The target is a META domain-containing protein from Alphaproteobacteria.

Target sequence: MQEGEWKVVSLGGQNVVTGSPATLLFSEDGQVSGNASCNRLVASYTVRGSEISITPGGTTMMMCPPELMEQEQKMMGLLQAVDTYRIDESGALVLGREAGKQIIARR

Starting antibody Fv, with heavy (HC) and light (LC) chains each numbered sequentially: VH: EVQLVESGPSLVKPSQTLSLTCSVTGDSVKYNTYNWIRKFPGNKLEFMGYIMSNGYTYYKPSLKSRISITRDTSKNQYFLQLNSVTAEDTATYYCARHESKSYGEYNYAKYWGQGTSVTVSS VL: DIQMTQTTSSLSASLGDGITISCRASQDISNKVNWYQQKPDGTVKLLIYYADRLQSGVPSRFSGSGSGTDYSLTISNLEQEDIATYFCQQSDLSPLTFGGGTKLEIK

Folding the sequences together gives this model.
């Protein structure tokens, strides 16, 4: 999970908007960074086995079109709520247990 | 010529809700981003949150459980609601118009209201 | 949250002097620092944005400098109207945060 940038492809069971810039990068020092769909995000995370806890830190203050702003709000909410992670057979990062509350990302 | 004027009660009792209004002239609440900022006794400033032109709101995490920022674009006003206040919420409250340029790289509170003093006391 | 520290809480200086007010961020903020002036009557005015960009209508005797975590506001040729409290504020990540302020008095 800590190697390379993850491109977010699905939020809460919905595909991201076309051309979405949403990404996540997990560093070894317990920081997660990336694009929250519009703004740059910073957060912290902890991992124990398959359990993960993400605490959002902040975002920049750029304004984007409404669809990206709505997606950003959804993405930040899901990041705070996810409690597990796994890498599936296709190599995708799956954050969260419930299909309607997951973040799915790819390299 | 952008002007912002805060209004509301100067005294609120503990556990009650503080409600403030910012009236805006020379600028449009519908098309711009507006902040609430407060200054505590001792000159400490705290950014509380903002509302963007598309209605998106951001709240400082320590306040998120009890803050609400809303607007009425027909009256060119926006509002602060702070629930469950304590003496620690005693401050001067400012509304401000935020400006963001160069894809957010330059951003600042460009126009400030004069501030309204609020005391939370029994 | 990014902490902004102004170690000097008050300064006293003479008309015509130059002064420098320091501000330190708890992390690199990439020049995303603003300086505000609050006059005794409560009026607040933006002076400098993005570390060194002078806001329109602000006298050129005000200037900003710095990089990384360390930033400064310089006021040359002090005038009576410069009696105020000066705040730095980081504009990199929400929540936006302010320094503790530096009160300037002219003796």
């Amino acid at each position: 999970m800590q190697e390379g940038e993850w491109k977010v492809v699905s939020l809460g069971g919905q595909n991201v908007v076309t051309g979405s810039p949403a990404t996540l990068l997990f560093s070894e020092d317990g920081q997660v960074s990336g694009n929250a769909s519009c703004n740059r995000l910073v957060a912290s995370y902890t991992v124990r086995g398959s359990e993960i806890s993400i605490t959002p830190g902040g975002t920049t203050m750029m304004m984007c079109p409404p669809e990206l702003m709505e997606q950003e709000q959804k993405m930040m909410g899901l990041l705070q709520a996810v409690d597990t992670y796994r890498i599936d057979e296709s190599g995708a990062l799956v954050l969260g247990r419930e299909a309607g509350k997951q973040i799915i990302a790819r390299r | 010529e952008v002007q912002l004027v805060e209004s509301g009660p100067s005294l609120v009792k503990p556990s009650q809700t503080l409600s403030l209004t910012c009236s805006v002239t020379g600028d449009s609440v519908k098309y711009n981003t507006y902040n609430w900022i407060r200054k505590f006794p001792g000159n400490k400033l705290e950014f509380m949150g903002y509302i963007m032109s598309n209605g998106y709101t951001y709240y400082k995490p320590s306040l998120k459980s009890r803050i609400s920022i809303t607007r009425d674009t027909s009256k060119n006003q926006y509002f602060l609601q702070l629930n469950s206040v304590t003496a620690e919420d005693t401050a001067t409250y400012y509304c401000a118009r935020h400006e963001s340029k160069s894809y957010g790289e330059y951003n600042y509170a460009k126009y400030w209201g004069q501030g309204t003093s609020v005391t939370v006391s029994s | 949250d990014i902490q902004m520290t102004q170690t000097t809480s008050s300064l006293s200086a003479s008309l015509g002097d130059g002064i420098t007010i320091s501000c330190r961020a708890s992390q690199d903020i990439s020049n995303k620092v603003n300086w505000y002036q609050q006059k005794p009557d409560g009026t607040v005015k933006l002076l400098i944005y993005y570390a060194d960009r002078l806001q329109s209508g602000v006298p050129s005797r005000f200037s900003g400098s710095g990089s990384g975590t360390d930033y400064s506001l310089t006021i040359s040729n002090l005038e009576q109207e410069d009696i105020a409290t000066y705040f730095c504020q980081q504009s990199d990540l929400s929540p936006l945060t302010f320094g503790g302020g530096t009160k300037l008095e002219i003796k």

All structures and binding effects here come from computation, not from experiment.

## Trial 1: HC Y50F, H98L; LC L93H, S94Y

HC Y50 and H98 rest on target M61. LC L93 lies against target V42, T59 and T60, and LC S94 hydrogen-bonds to target T59. With all four replaced, the interaction is predicted to be strongly disfavoured. No reliable pose emerges and no single edit can be blamed. The starting design remains the current lead.

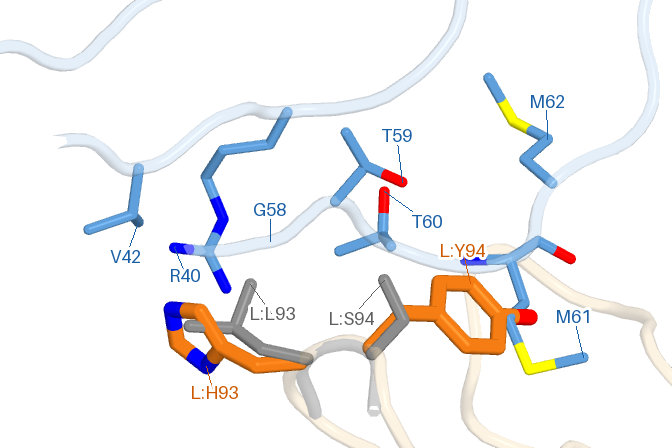
LC S94Y and L93H laid onto the earlier pose near target V42 and T59, with old side chains gray, new ones orange and target residues blue. Dashes in these pictures mark polar contacts in a single prediction; some don't hold up in repeat predictions, and the text doesn't count them.

## Trial 2: LC K32L

LC K32 sits near target R40, another positive charge. Against the current lead, the leucine variant's predicted binding is worse. It has no dependable pose, and the contacts don't explain why removing an apparent repulsion hurts.

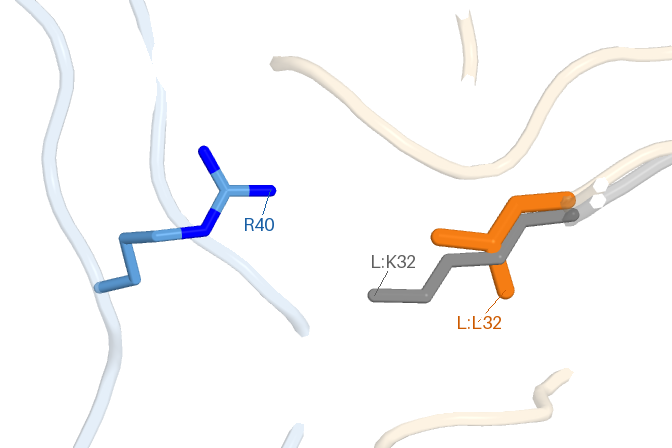
LC K32L laid onto the earlier pose beside target R40.

## Trial 3: LC S94T

LC S94 hydrogen-bonds to the backbone of target T59 through both its backbone and its side chain. The threonine variant is expected to bind more tightly, and becomes the current lead. It keeps both bonds and now also packs against target M61, probably thanks to its extra methyl group.

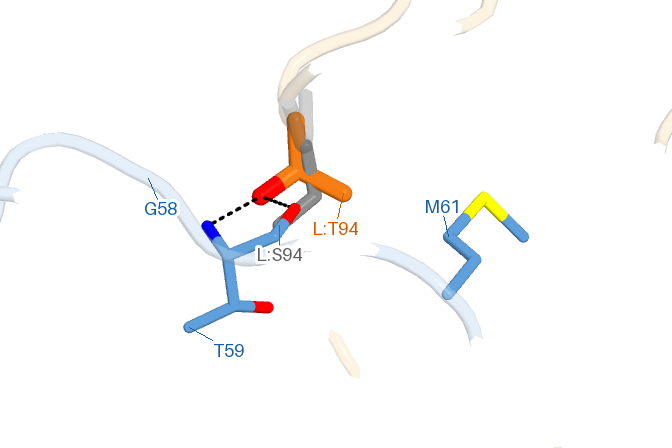
LC S94T with target G58, T59 and M61.

## Trial 4: LC P95L

LC P95 only grazes target G57. With leucine here, the modelled hold on the target loosens sharply. No convincing pose remains. Proline's rigid ring may shape the loop that presents the neighbouring contact residues.

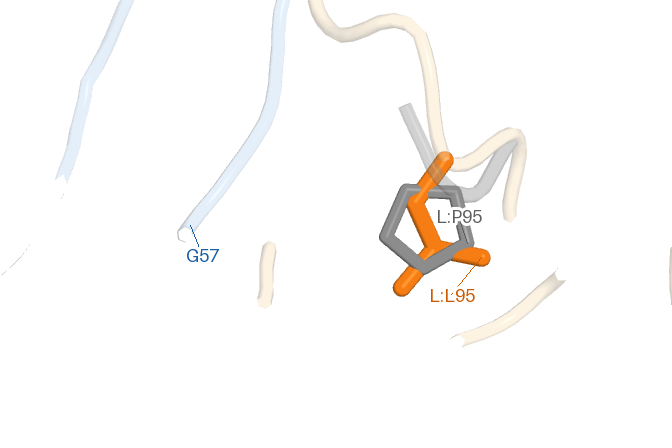
LC P95L laid onto the earlier pose near target G57.

## Trial 5: HC S100H

In the current lead, HC S100 just brushes target M61. Histidine enhances predicted affinity, and the edit is kept. It packs against target M63, whose backbone gains a hydrogen bond with HC Y103, while HC N107 settles on target M61. The larger side chain may help seat the whole loop.

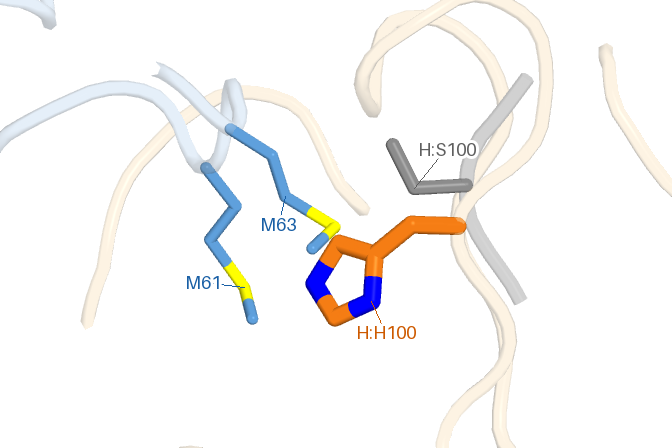
HC S100H with target M61 and M63.

## Trial 6: HC Y50I, H100F; LC L93Q

HC Y50 contacts target M61, HC H100 meets target M63, and LC L93 covers target T59 and T60. Together, the edits are predicted to leave a much poorer binder than the current lead. Without a trustworthy pose, the cause stays unclear.

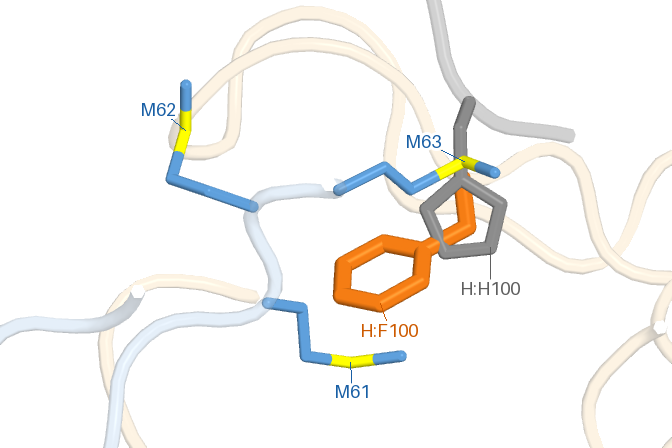
HC H100F laid onto the earlier pose near target M61, M62 and M63.

## Trial 7: HC Y50A

HC Y50, which leans on target M61, now changes alone. With alanine, the modelled interaction is disfavoured. The short side chain makes no lasting contact, and HC N107 also loses its packing on target M61. The tyrosine ring probably forms one wall around that methionine.

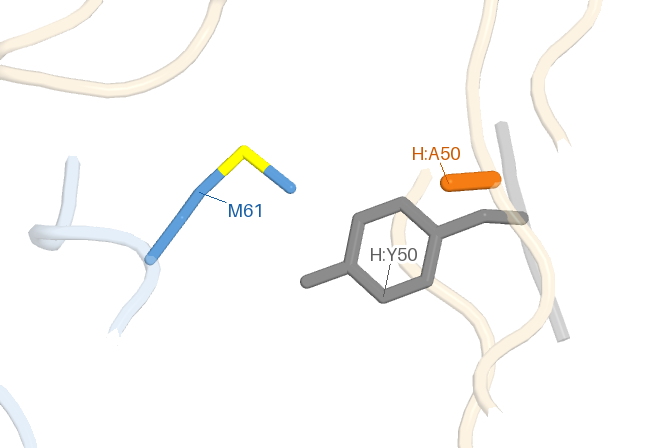
HC Y50A with target M61.

## Trial 8: LC L93E

LC L93 lies against target T59 and T60. Compared with the current lead, the glutamate variant's computed binding is far worse. Its pose is uncertain, but a charge is plausibly costly where leucine offered nonpolar packing.

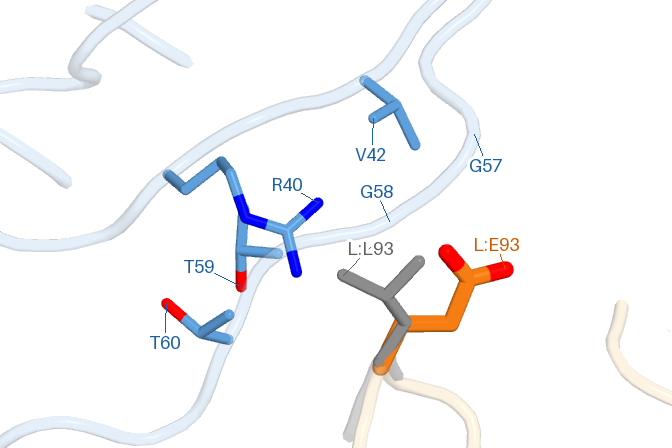
LC L93E laid onto the earlier pose near target V42, T59 and T60.

## Trial 9: HC N54K, H100S, E105D, N107T

HC N54 skims target P66 and M69, and HC E105 skims target M62. HC H100 and N107 pack against target M63 and M61, respectively. This variant is expected to bind less tightly than the current lead.

HC D105 reaches target T60 and HC T107 keeps target M61, but HC K54 only grazes target P66. HC S100 has no stable contact, and HC Y103 loses its backbone bond. Undoing trial 5 is a likely contributor, though it is not isolated here.

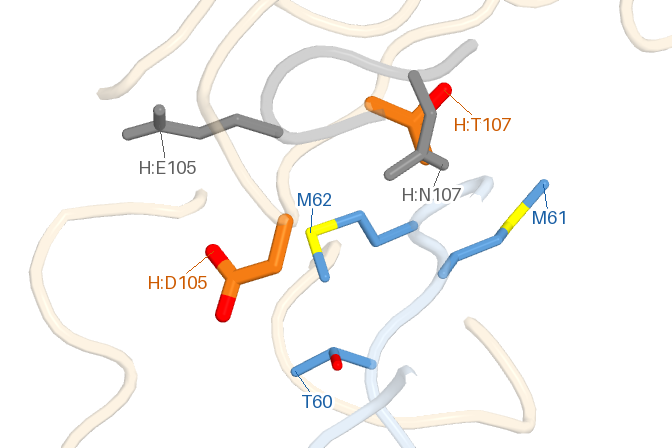
HC E105D and N107T with target T60, M61 and M62.

## Trial 10: HC E105G; LC D92Y, P95G

LC D92 forms a salt bridge with target R40, while HC E105 and LC P95 lightly touch target M62 and G57, respectively. With these edits, the predicted grip loosens greatly.

LC Y92 trades the bridge for packing on target V42, neither glycine holds a contact, and HC H100 and Y103 lose their interactions with target M63. Both the missing charge pair and floppier loops could contribute.

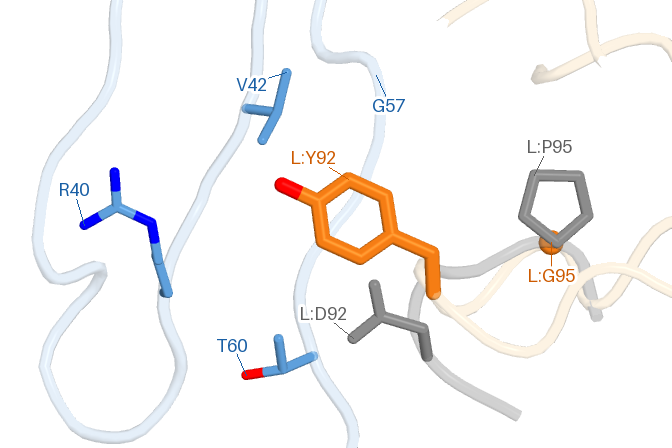
LC D92Y and P95G with target R40, V42 and G57.

## Trial 11: HC T33Y, M52K, S102K

HC T33 has no consistent contact, HC M52 rests on target M69, and HC S102 brushes target M62. The edits raise predicted affinity, and all three join the current lead.

HC Y33 now spans target M61, M63 and M69, while both lysines make only glancing contacts. A ring filling unused space among methionines is an appealing explanation, but the tyrosine is never tested alone.

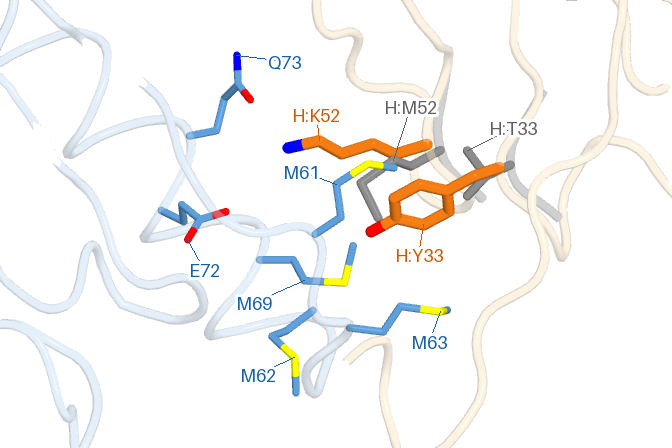
HC T33Y and M52K with target M61, M63, M69 and E72.

## Trial 12: HC S53F, N54K, E105G, N107P

HC N54 packs against target M69. The others make faint contacts: HC S53 with target M63 and M69, HC E105 with target M62, and HC N107 with target M61. The combination is predicted to give a better binder, and becomes the current lead.

HC F53 covers P66, M69 and E70 on the target's helix, and HC K54 forms a salt bridge with target E70. HC P107 meets target M61, while HC Y33 leaves target M69 and hydrogen-bonds to target N39 and the M62 backbone. Added packing and charge pairing probably help. HC N54K and E105G each appeared in a losing set earlier, so context may matter.

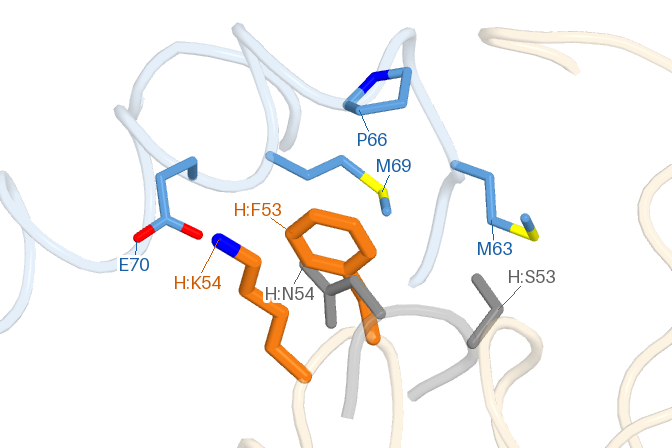
HC S53F and N54K with target P66, M69 and E70.

## Trial 13: HC F53W, H100R; LC K32D

HC F53 sits on target P66, M69 and E70, and LC K32 is near target R40. HC H100 now hydrogen-bonds to the target's M61 backbone and packs against its M62 and M63. With these edits, the computed interaction is heavily disfavoured.

HC W53 loses target P66, HC R100 retains only target M63, and LC D32 forms no salt bridge with target R40. The bulkier HC residues may fit less snugly.

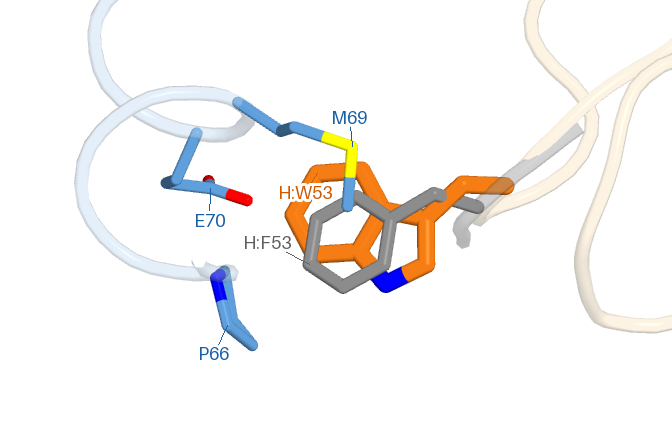
HC F53W with target P66, M69 and E70.

## Trial 14: HC Y31V, H98D, H100V; LC T94L

HC Y31 grazes target M63, HC H98 contacts target M61, and HC H100 engages target M61 through M63. LC T94 bonds to target T59 and touches target M61. Against the current lead, predicted binding is far worse.

HC V100 and LC L94 keep some packing but cannot make side-chain hydrogen bonds. HC D98 hardly reaches target M61, HC V31 is out of contact, and HC Y33 loses both hydrogen bonds. Nonpolar contact alone seems a poor substitute.

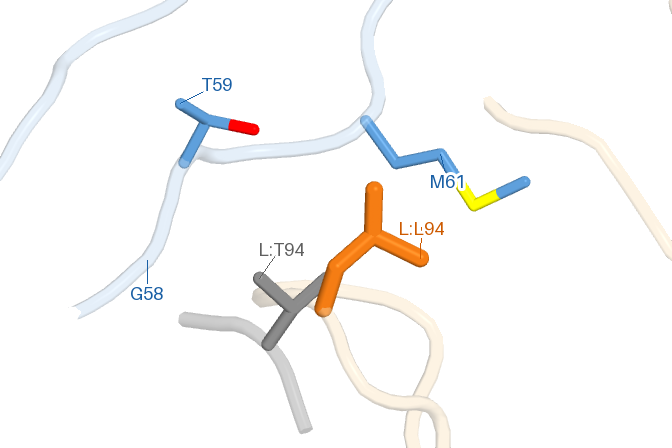
LC T94L with target G58, T59 and M61.

## Trial 15: HC K54A, Y103P, G104K

HC K54 pairs with target E70, HC Y103 lies along target M63, C64 and P65, and HC G104 shares a backbone hydrogen bond with target M63. The variant is expected to bind more weakly than the current lead. All those interactions vanish, leaving HC K104 brushing target M62, and any of the losses could matter.

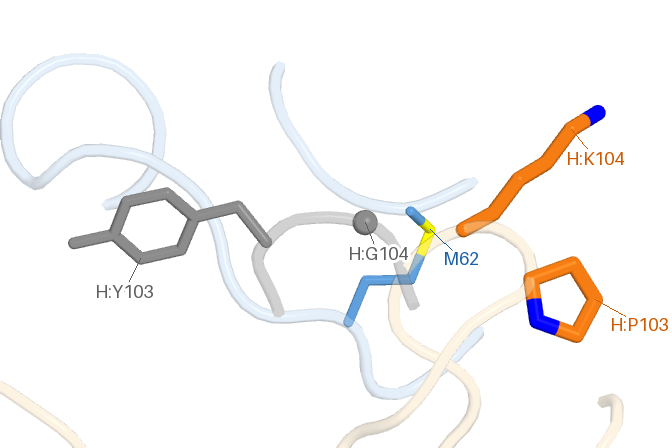
HC Y103P and G104K near target M62, with the old binder laid onto the new pose.

## Trial 16: HC Y103E

HC Y103, which covers target M63, C64 and P65, is edited on its own. With glutamate, the modelled hold loosens. The new residue finds no steady partner, and HC G104 loses its backbone bond, suggesting that the ring also anchors its neighbour.

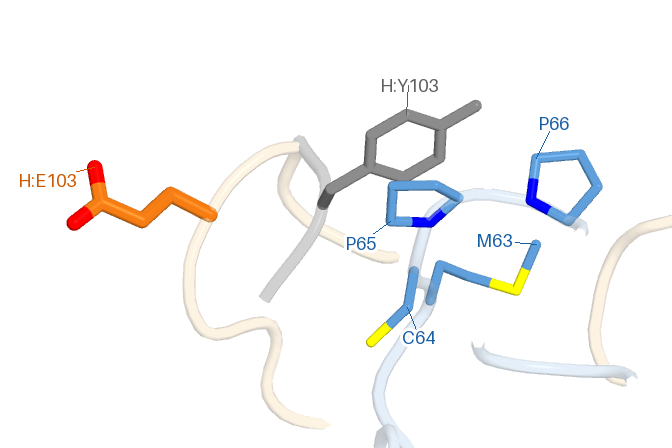
HC Y103E with target M63, C64 and P65.

## What the predictions favour

The best design is the one from trial 12, predicted to bind far better than the start. It carries LC S94T and HC T33Y, M52K, S53F, N54K, S100H, S102K, E105G and N107P.

Final sequence: VH: EVQLVESGPSLVKPSQTLSLTCSVTGDSVKYNYYNWIRKFPGNKLEFMGYIKFKGYTYYKPSLKSRISITRDTSKNQYFLQLNSVTAEDTATYYCARHEHKKYGGYPYAKYWGQGTSVTVSS VL: DIQMTQTTSSLSASLGDGITISCRASQDISNKVNWYQQKPDGTVKLLIYYADRLQSGVPSRFSGSGSGTDYSLTISNLEQEDIATYFCQQSDLTPLTFGGGTKLEIK

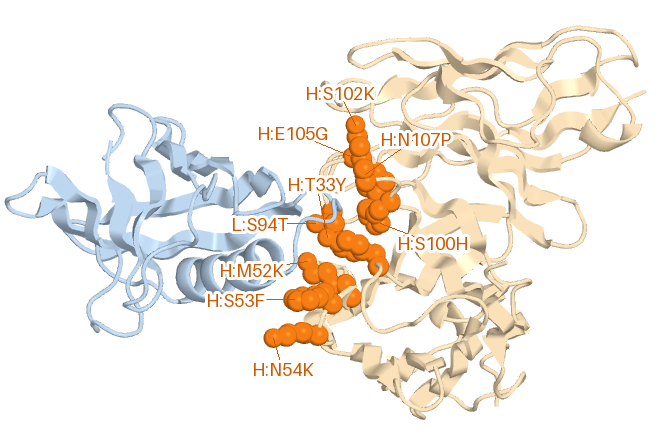
The final complex, with the target pale blue, the binder pale orange and side chains that differ from the start as orange spheres.

The predictions favour surrounding the target's M61–M63 loop with rings, which suit flexible, nonpolar methionines. HC Y33, Y50, H98, H100, Y103 and P107 supply them, with single edits supporting HC Y50, H100 and Y103. Side chains that both pack and hydrogen-bond to the target's backbone also fit well, as HC Y33, HC H100 and LC T94 illustrate. LC L93 and L96 add nonpolar packing.

On the target's helix, the modelled interface uses an aromatic HC F53 between two positive charges, with HC K52 and K54 pairing with target E72 and E70. Elsewhere, acidic LC D92 pairs with target R40. These positions change only in combinations, so their individual worth is less certain.

The predictions disfavour shrinking HC Y50 to alanine, placing glutamate at LC 93 or HC 103, and replacing LC P95 or K32, even though the contacts of those last two make them look expendable.